A tryptophan marks one edge of the binding site on this target, an HxlR-type helix-turn-helix protein from Alphaproteobacteria. Beside it lies a largely helical surface rich in leucine, valine and alanine, bordered by a histidine and several acidic residues. The binder is a helical minibinder of 77 residues. Nothing here comes from experiment: all structures and binding effects are computed.

Target sequence: MTTPAYQDCPVEDALRILTGKWRLLVLFRLCKGPQRFNALQRSLSPVTQKVLTITLRKLEADGLIWRKSANTIPPEVTYGLTEHGAALEPVLDALGRWRMGEADRSRKHTRKVQR

Starting binder sequence: SEEEEFKRRKEKLLKKYAKLAKENAKKKDEESRILALIAALSYLLVFFADSMEALKEAEEAFNESVERLDKAFEKAQ

The binder's second helix lays Leu37, Leu41, Leu44 and Leu45 across the target's nonpolar surface, and its Phe48 meets target Trp98. Its third helix follows the target from Glu83 to Val91. Each step mutates the best design so far, called the template, and is compared with it.

The first step is A61F, on the third helix, where the binder's alanine rests against target Val91. The mutation is predicted to diminish binding. No reliable pose emerges, so the ring's contacts are unknown, but a gap that suits a methyl group may be too tight for it.

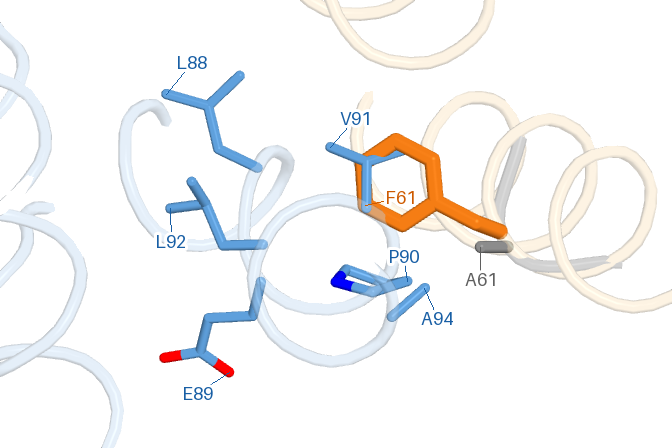
A61F laid onto the template's pose near target Pro90, Val91 and Ala94, with the old side chain gray, the new one orange and target residues blue. Dashes in these pictures mark polar contacts in a single prediction; the text follows the consensus of the predictions, so the two can differ.

A61Y replaces the same alanine, still facing target Val91, with tyrosine. The calculation disfavors it and again cannot place the binder with confidence. Adding a hydroxyl does not rescue the ring, which suggests a shared problem of bulk.

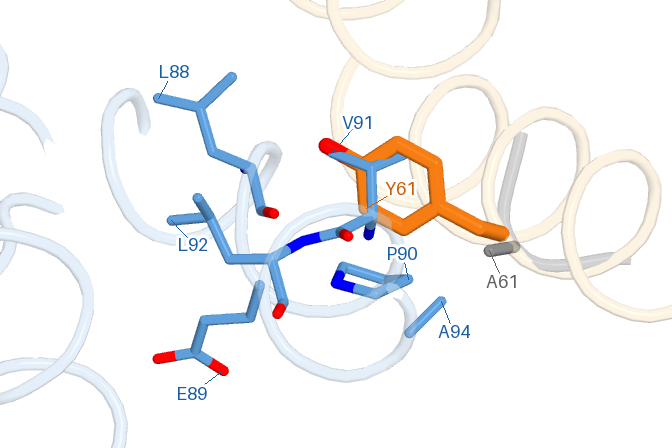
A61Y laid onto the template's pose near target Pro90, Val91 and Ala94.

Next comes S65T/L69K. Binder Ser65 hydrogen-bonds to the backbone of target Ala87 and Val91 and touches Pro90, while binder Leu69 sits on Ala87. Predicted binding is essentially unchanged, and the template stays. Thr65 keeps the bond to Val91 and contacts that residue and Leu88, which binder Ile38 now also reaches. Lys69 only grazes Ala87, so gains and losses may cancel.

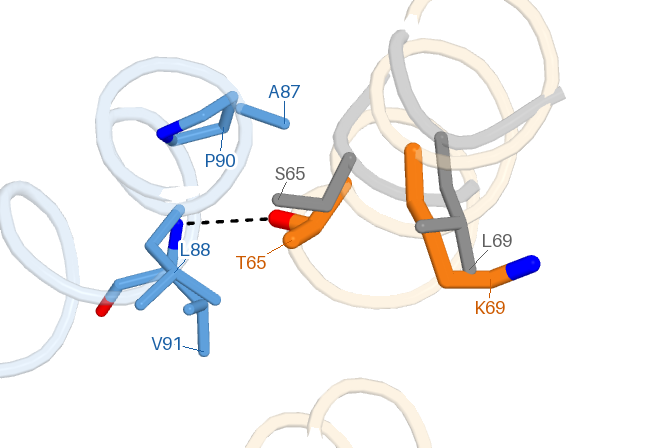
S65T/L69K beside target Ala87, Leu88, Pro90 and Val91.

L37I alters a second-helix leucine that nestles among target Ile17, Leu18 and Leu64. The variant performs about as well as the template in silico and is not kept. Its pose is uncertain, so we cannot tell whether the branched isomer fills the same space.

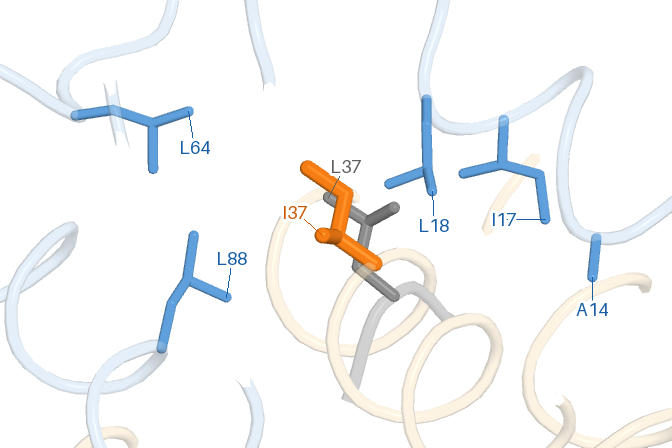
L37I among target Ile17, Leu18, Leu64 and Leu88.

On the binder's first helix, A18G removes the methyl from an alanine with no consistent target contact. Affinity is expected to stay about level, and the alanine remains. Glycine makes no lasting contact either, and its usual cost to helix stability does not show here.

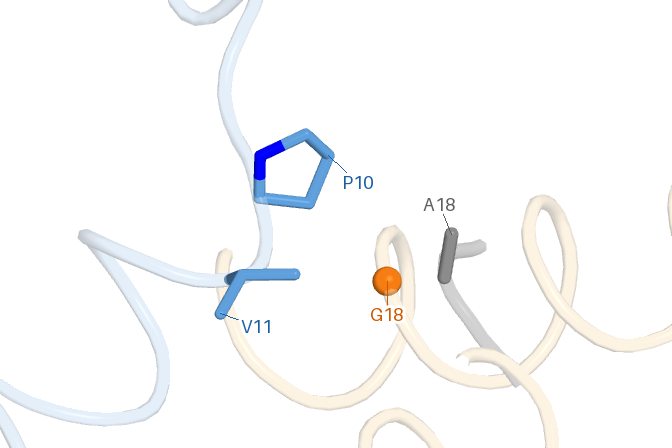
A18G near target Pro10 and Val11.

In I38Q/A72K, binder Ile38 starts out brushing target Ala87, Leu88 and Val91, and binder Ala72 lies against Glu83. Together the mutations are predicted to impair binding. There is no trustworthy pose to inspect. A polar amide may suit that greasy patch poorly, or lysine may crowd its neighbors despite the nearby acid, but the two effects cannot be separated.

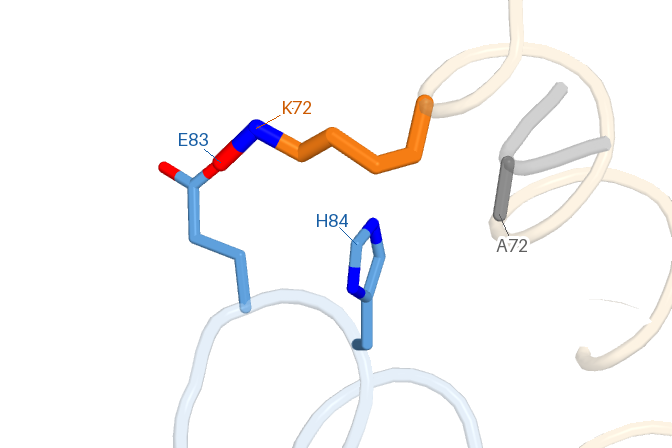
A72K, one of the two mutations, beside target Glu83 and His84.

F73H changes a third-helix phenylalanine that leans on target His84. This variant outperforms the template in silico and takes its place. His73 only skims His84, while binder Ala72 gains contact with it and binder Glu30 loses both its packing and its hydrogen bond there. A smaller, more polar ring may let the helix settle closer, though the contacts alone do not establish that.

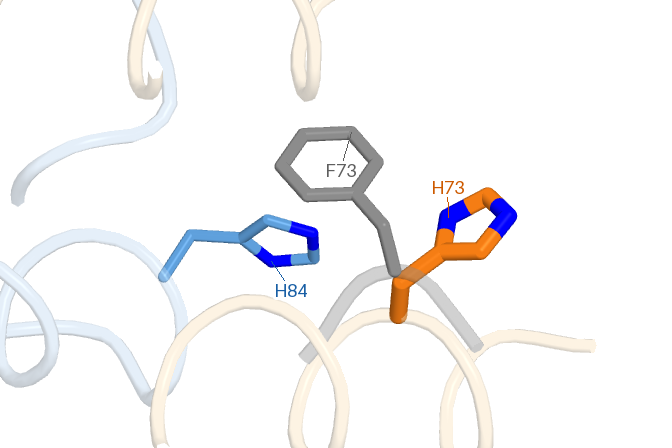
F73H next to target His84.

A40S adds a hydroxyl to a second-helix alanine that faces target Ala14. It is expected to reduce affinity sharply. The complex can no longer be modelled with confidence. A plausible cause is that the hydroxyl must shed water to enter a snug nonpolar contact and finds no hydrogen-bond partner in return.

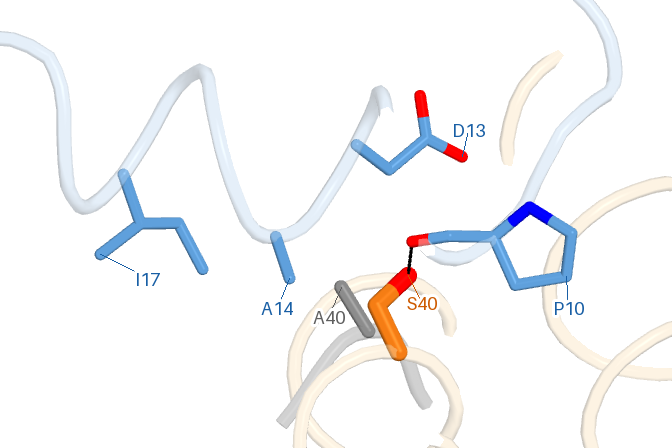
A40S near target Pro10, Asp13, Ala14 and Ile17.

A76S makes the same substitution near the binder's C-terminus, where alanine has only a glancing contact with target His84. The calculation shows no real preference, so the template stands. Ser76 stays just as peripheral, and binder Ala40 picks up target Leu15. Here the hydroxyl can probably remain in water, which would explain the contrast with A40S.

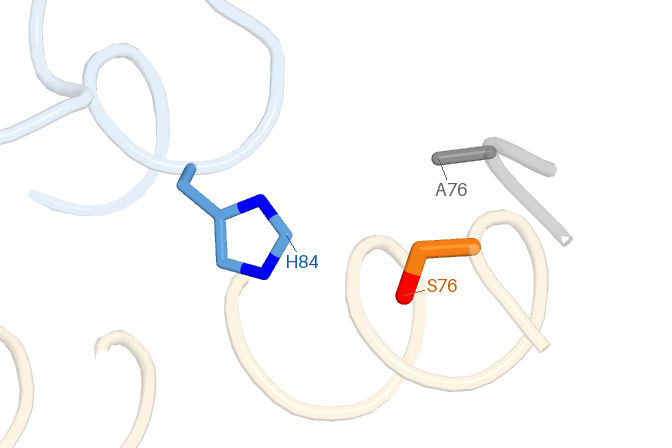
A76S near target His84.

The next step, F47M, replaces a second-helix ring that packs against target Val11. It is predicted to boost binding greatly, and the variant becomes the template. Yet Met47 has no persistent target contact. Binder Leu69 gains target His84, while binder Ala40 loses Ala14 and binder Leu41 loses Leu92. These changes do not explain so large a gain; perhaps the rigid ring hinders seating in a way that flexible methionine does not.

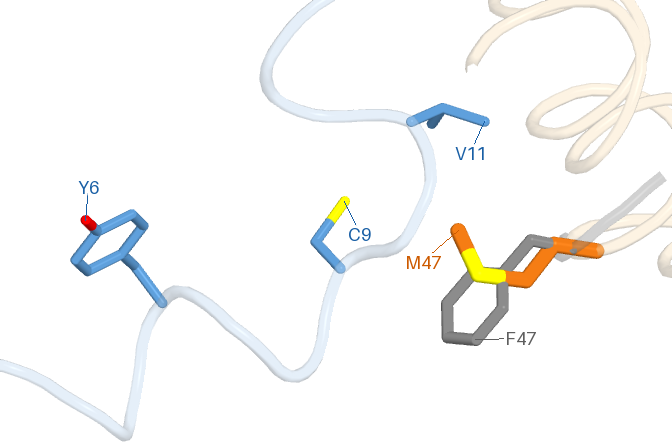
F47M near target Tyr6, Cys9 and Val11.

A61D introduces a charge at the binder alanine that now touches both target Pro90 and Val91. The variant underperforms in silico. Asp61 contacts Pro90 and Ala94 but gives up Val91, and binder Lys75 reaches target Glu83. A carboxylate is a poor match for these nonpolar neighbors, and the three substitutions together suggest that this spot suits something both small and nonpolar.

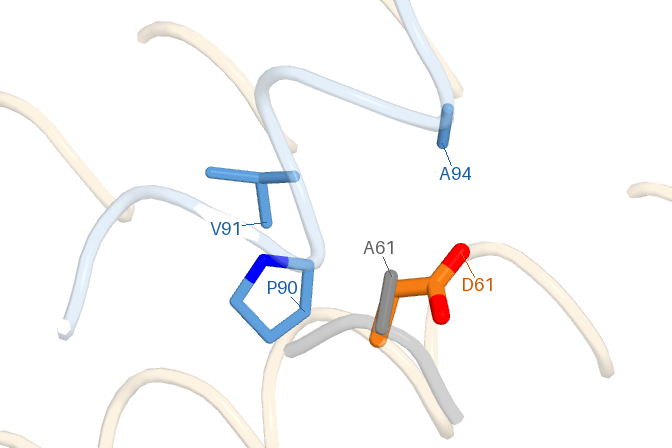
A61D beside target Pro90, Val91 and Ala94.

E31R/I38L changes two marginal binder residues: Glu31 just reaches target His84, and Ile38 lightly touches Ala87, Leu88 and Val91. The pair is disfavored by the calculation. Arg31 finds no stable partner on the target, whereas Leu38 packs against Leu88 and Val91. Closer packing evidently does not guarantee a better prediction, and neither mutation can be blamed individually.

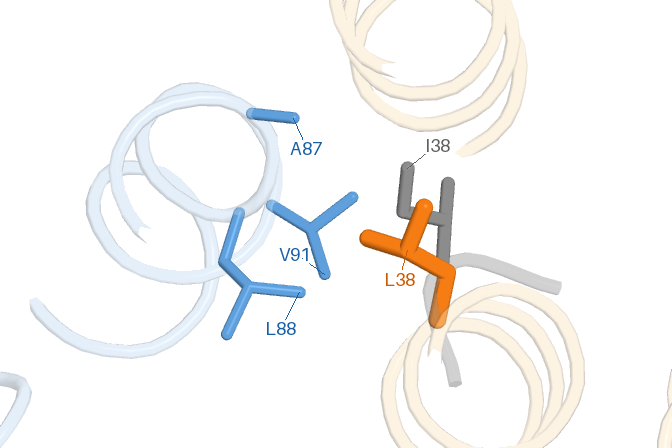
I38L, one of the two mutations, beside target Ala87, Leu88 and Val91.

L37F enlarges the binder leucine that, in this template, sits among target Leu15, Leu18 and Leu88. Binding is predicted to diminish. Phe37 retains Leu18 and Leu88, loses Leu15 and extends to Asp62 and Leu64; binder Ile38 and Leu41 gain target Leu88 and Leu92, respectively. Since the same-sized isoleucine is roughly neutral, the ring may simply be too large or flat for this hollow.

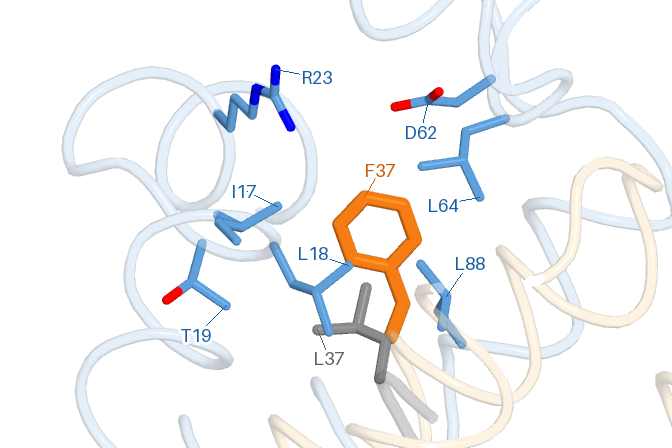
L37F among target Leu18, Asp62, Leu64 and Leu88.

With R68K, the residue in question is a third-helix arginine that lies across target Ala87 and Pro90 and forms a salt bridge with Glu89. The swap has little effect on predicted binding and is not carried forward. Lys68 preserves all of these interactions and adds Ala86. Either side chain apparently supplies a suitable nonpolar stem and positive tip.

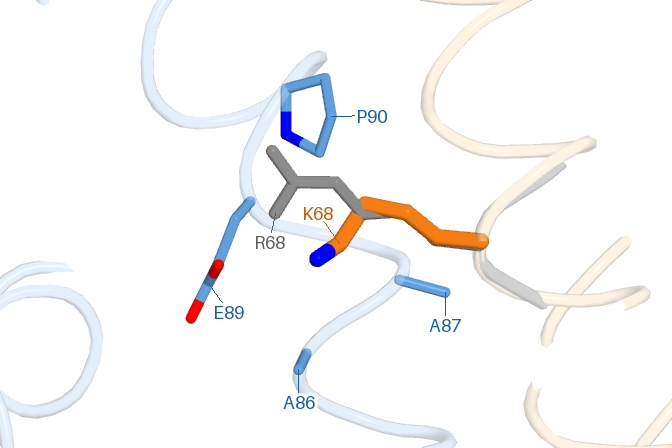
R68K beside target Ala86, Ala87, Glu89 and Pro90.

Y43F removes the hydroxyl from a second-helix tyrosine that covers target Pro10 and Val11. The calculation rates the two about equally, and tyrosine stays. Phe43 holds Val11 but not Pro10, while binder Leu37 gains target Leu64 and binder Leu41 regains Leu92. The hydroxyl seems to contribute little.

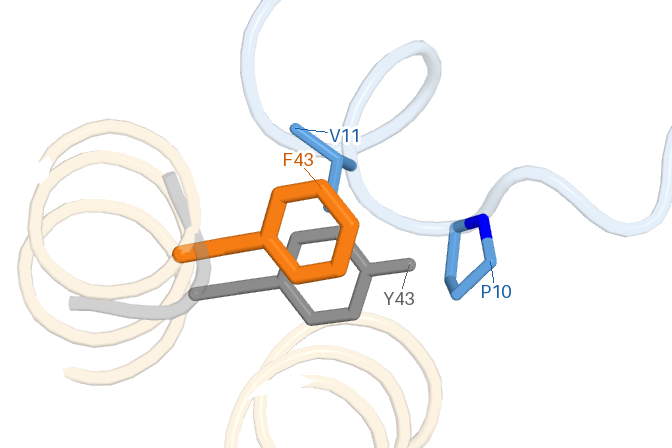
Y43F beside target Pro10 and Val11.

E30L/D50A removes two acidic residues from the binder. In this template Glu30 touches target Gly63 and again hydrogen-bonds to His84, while Asp50, in a loop, has no regular target contact. The pair is expected to enhance affinity and is adopted. Leu30 packs against His84, and Ala50 remains clear of the target. Binder Lys75 gains target Glu83, and binder Leu69 loses His84. Nonpolar packing on the histidine may help, as may less negative charge near a site edged with acids, but neither mutation is tested alone.

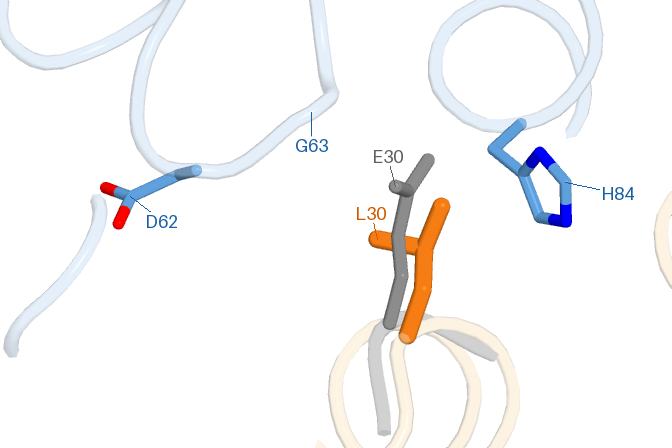
E30L, one of the two mutations, near target Asp62, Gly63 and His84.

The best design overall is therefore E30L/F47M/D50A/F73H. It far outperforms the starting binder in silico, and its interface is predicted with confidence.

Final binder sequence: SEEEEFKRRKEKLLKKYAKLAKENAKKKDLESRILALIAALSYLLVMFAASMEALKEAEEAFNESVERLDKAHEKAQ

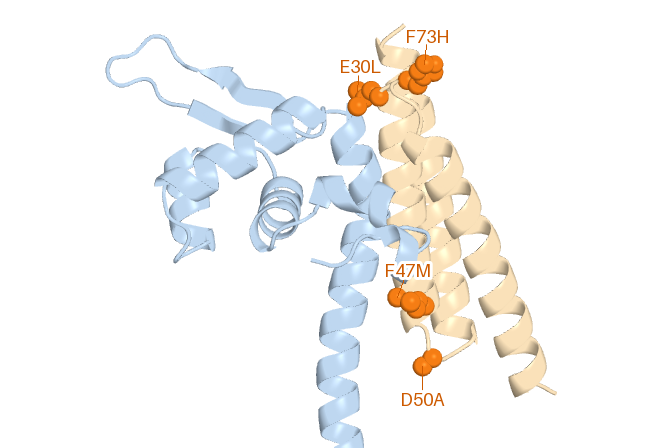
The final complex, with the target pale blue, the binder pale orange and the side chains that differ from the start shown as orange spheres.

The predictions favor a nonpolar second helix fitted to the target's shape. Binder Leu37, Leu41, Leu44 and Leu45 cover target Leu15, Ile17, Leu18, Leu88, Val91, Ala94 and Leu95, and binder Phe48 meets Trp98, although of these only position 37 is varied. Alanine is preferred at binder positions 40, near target Val11 and Leu15, and 61, against Pro90 and Val91. Either tyrosine or phenylalanine serves at position 43, over target Val11.

Along the third helix, the modelled interface uses a small hydroxyl side chain at position 65 to bond to the target backbone, arginine or lysine at 68 to pair with target Glu89, and Lys75 to pair with Glu83. Around target His84, the calculations favor histidine at binder position 73 and leucine at 30, the latter known only in combination with Ala50. They strongly favor methionine at 47. They advise against serine at 40, aspartate or the tested aromatic rings at 61, and phenylalanine at 37, 47 or 73, even where such a side chain touches more of the target.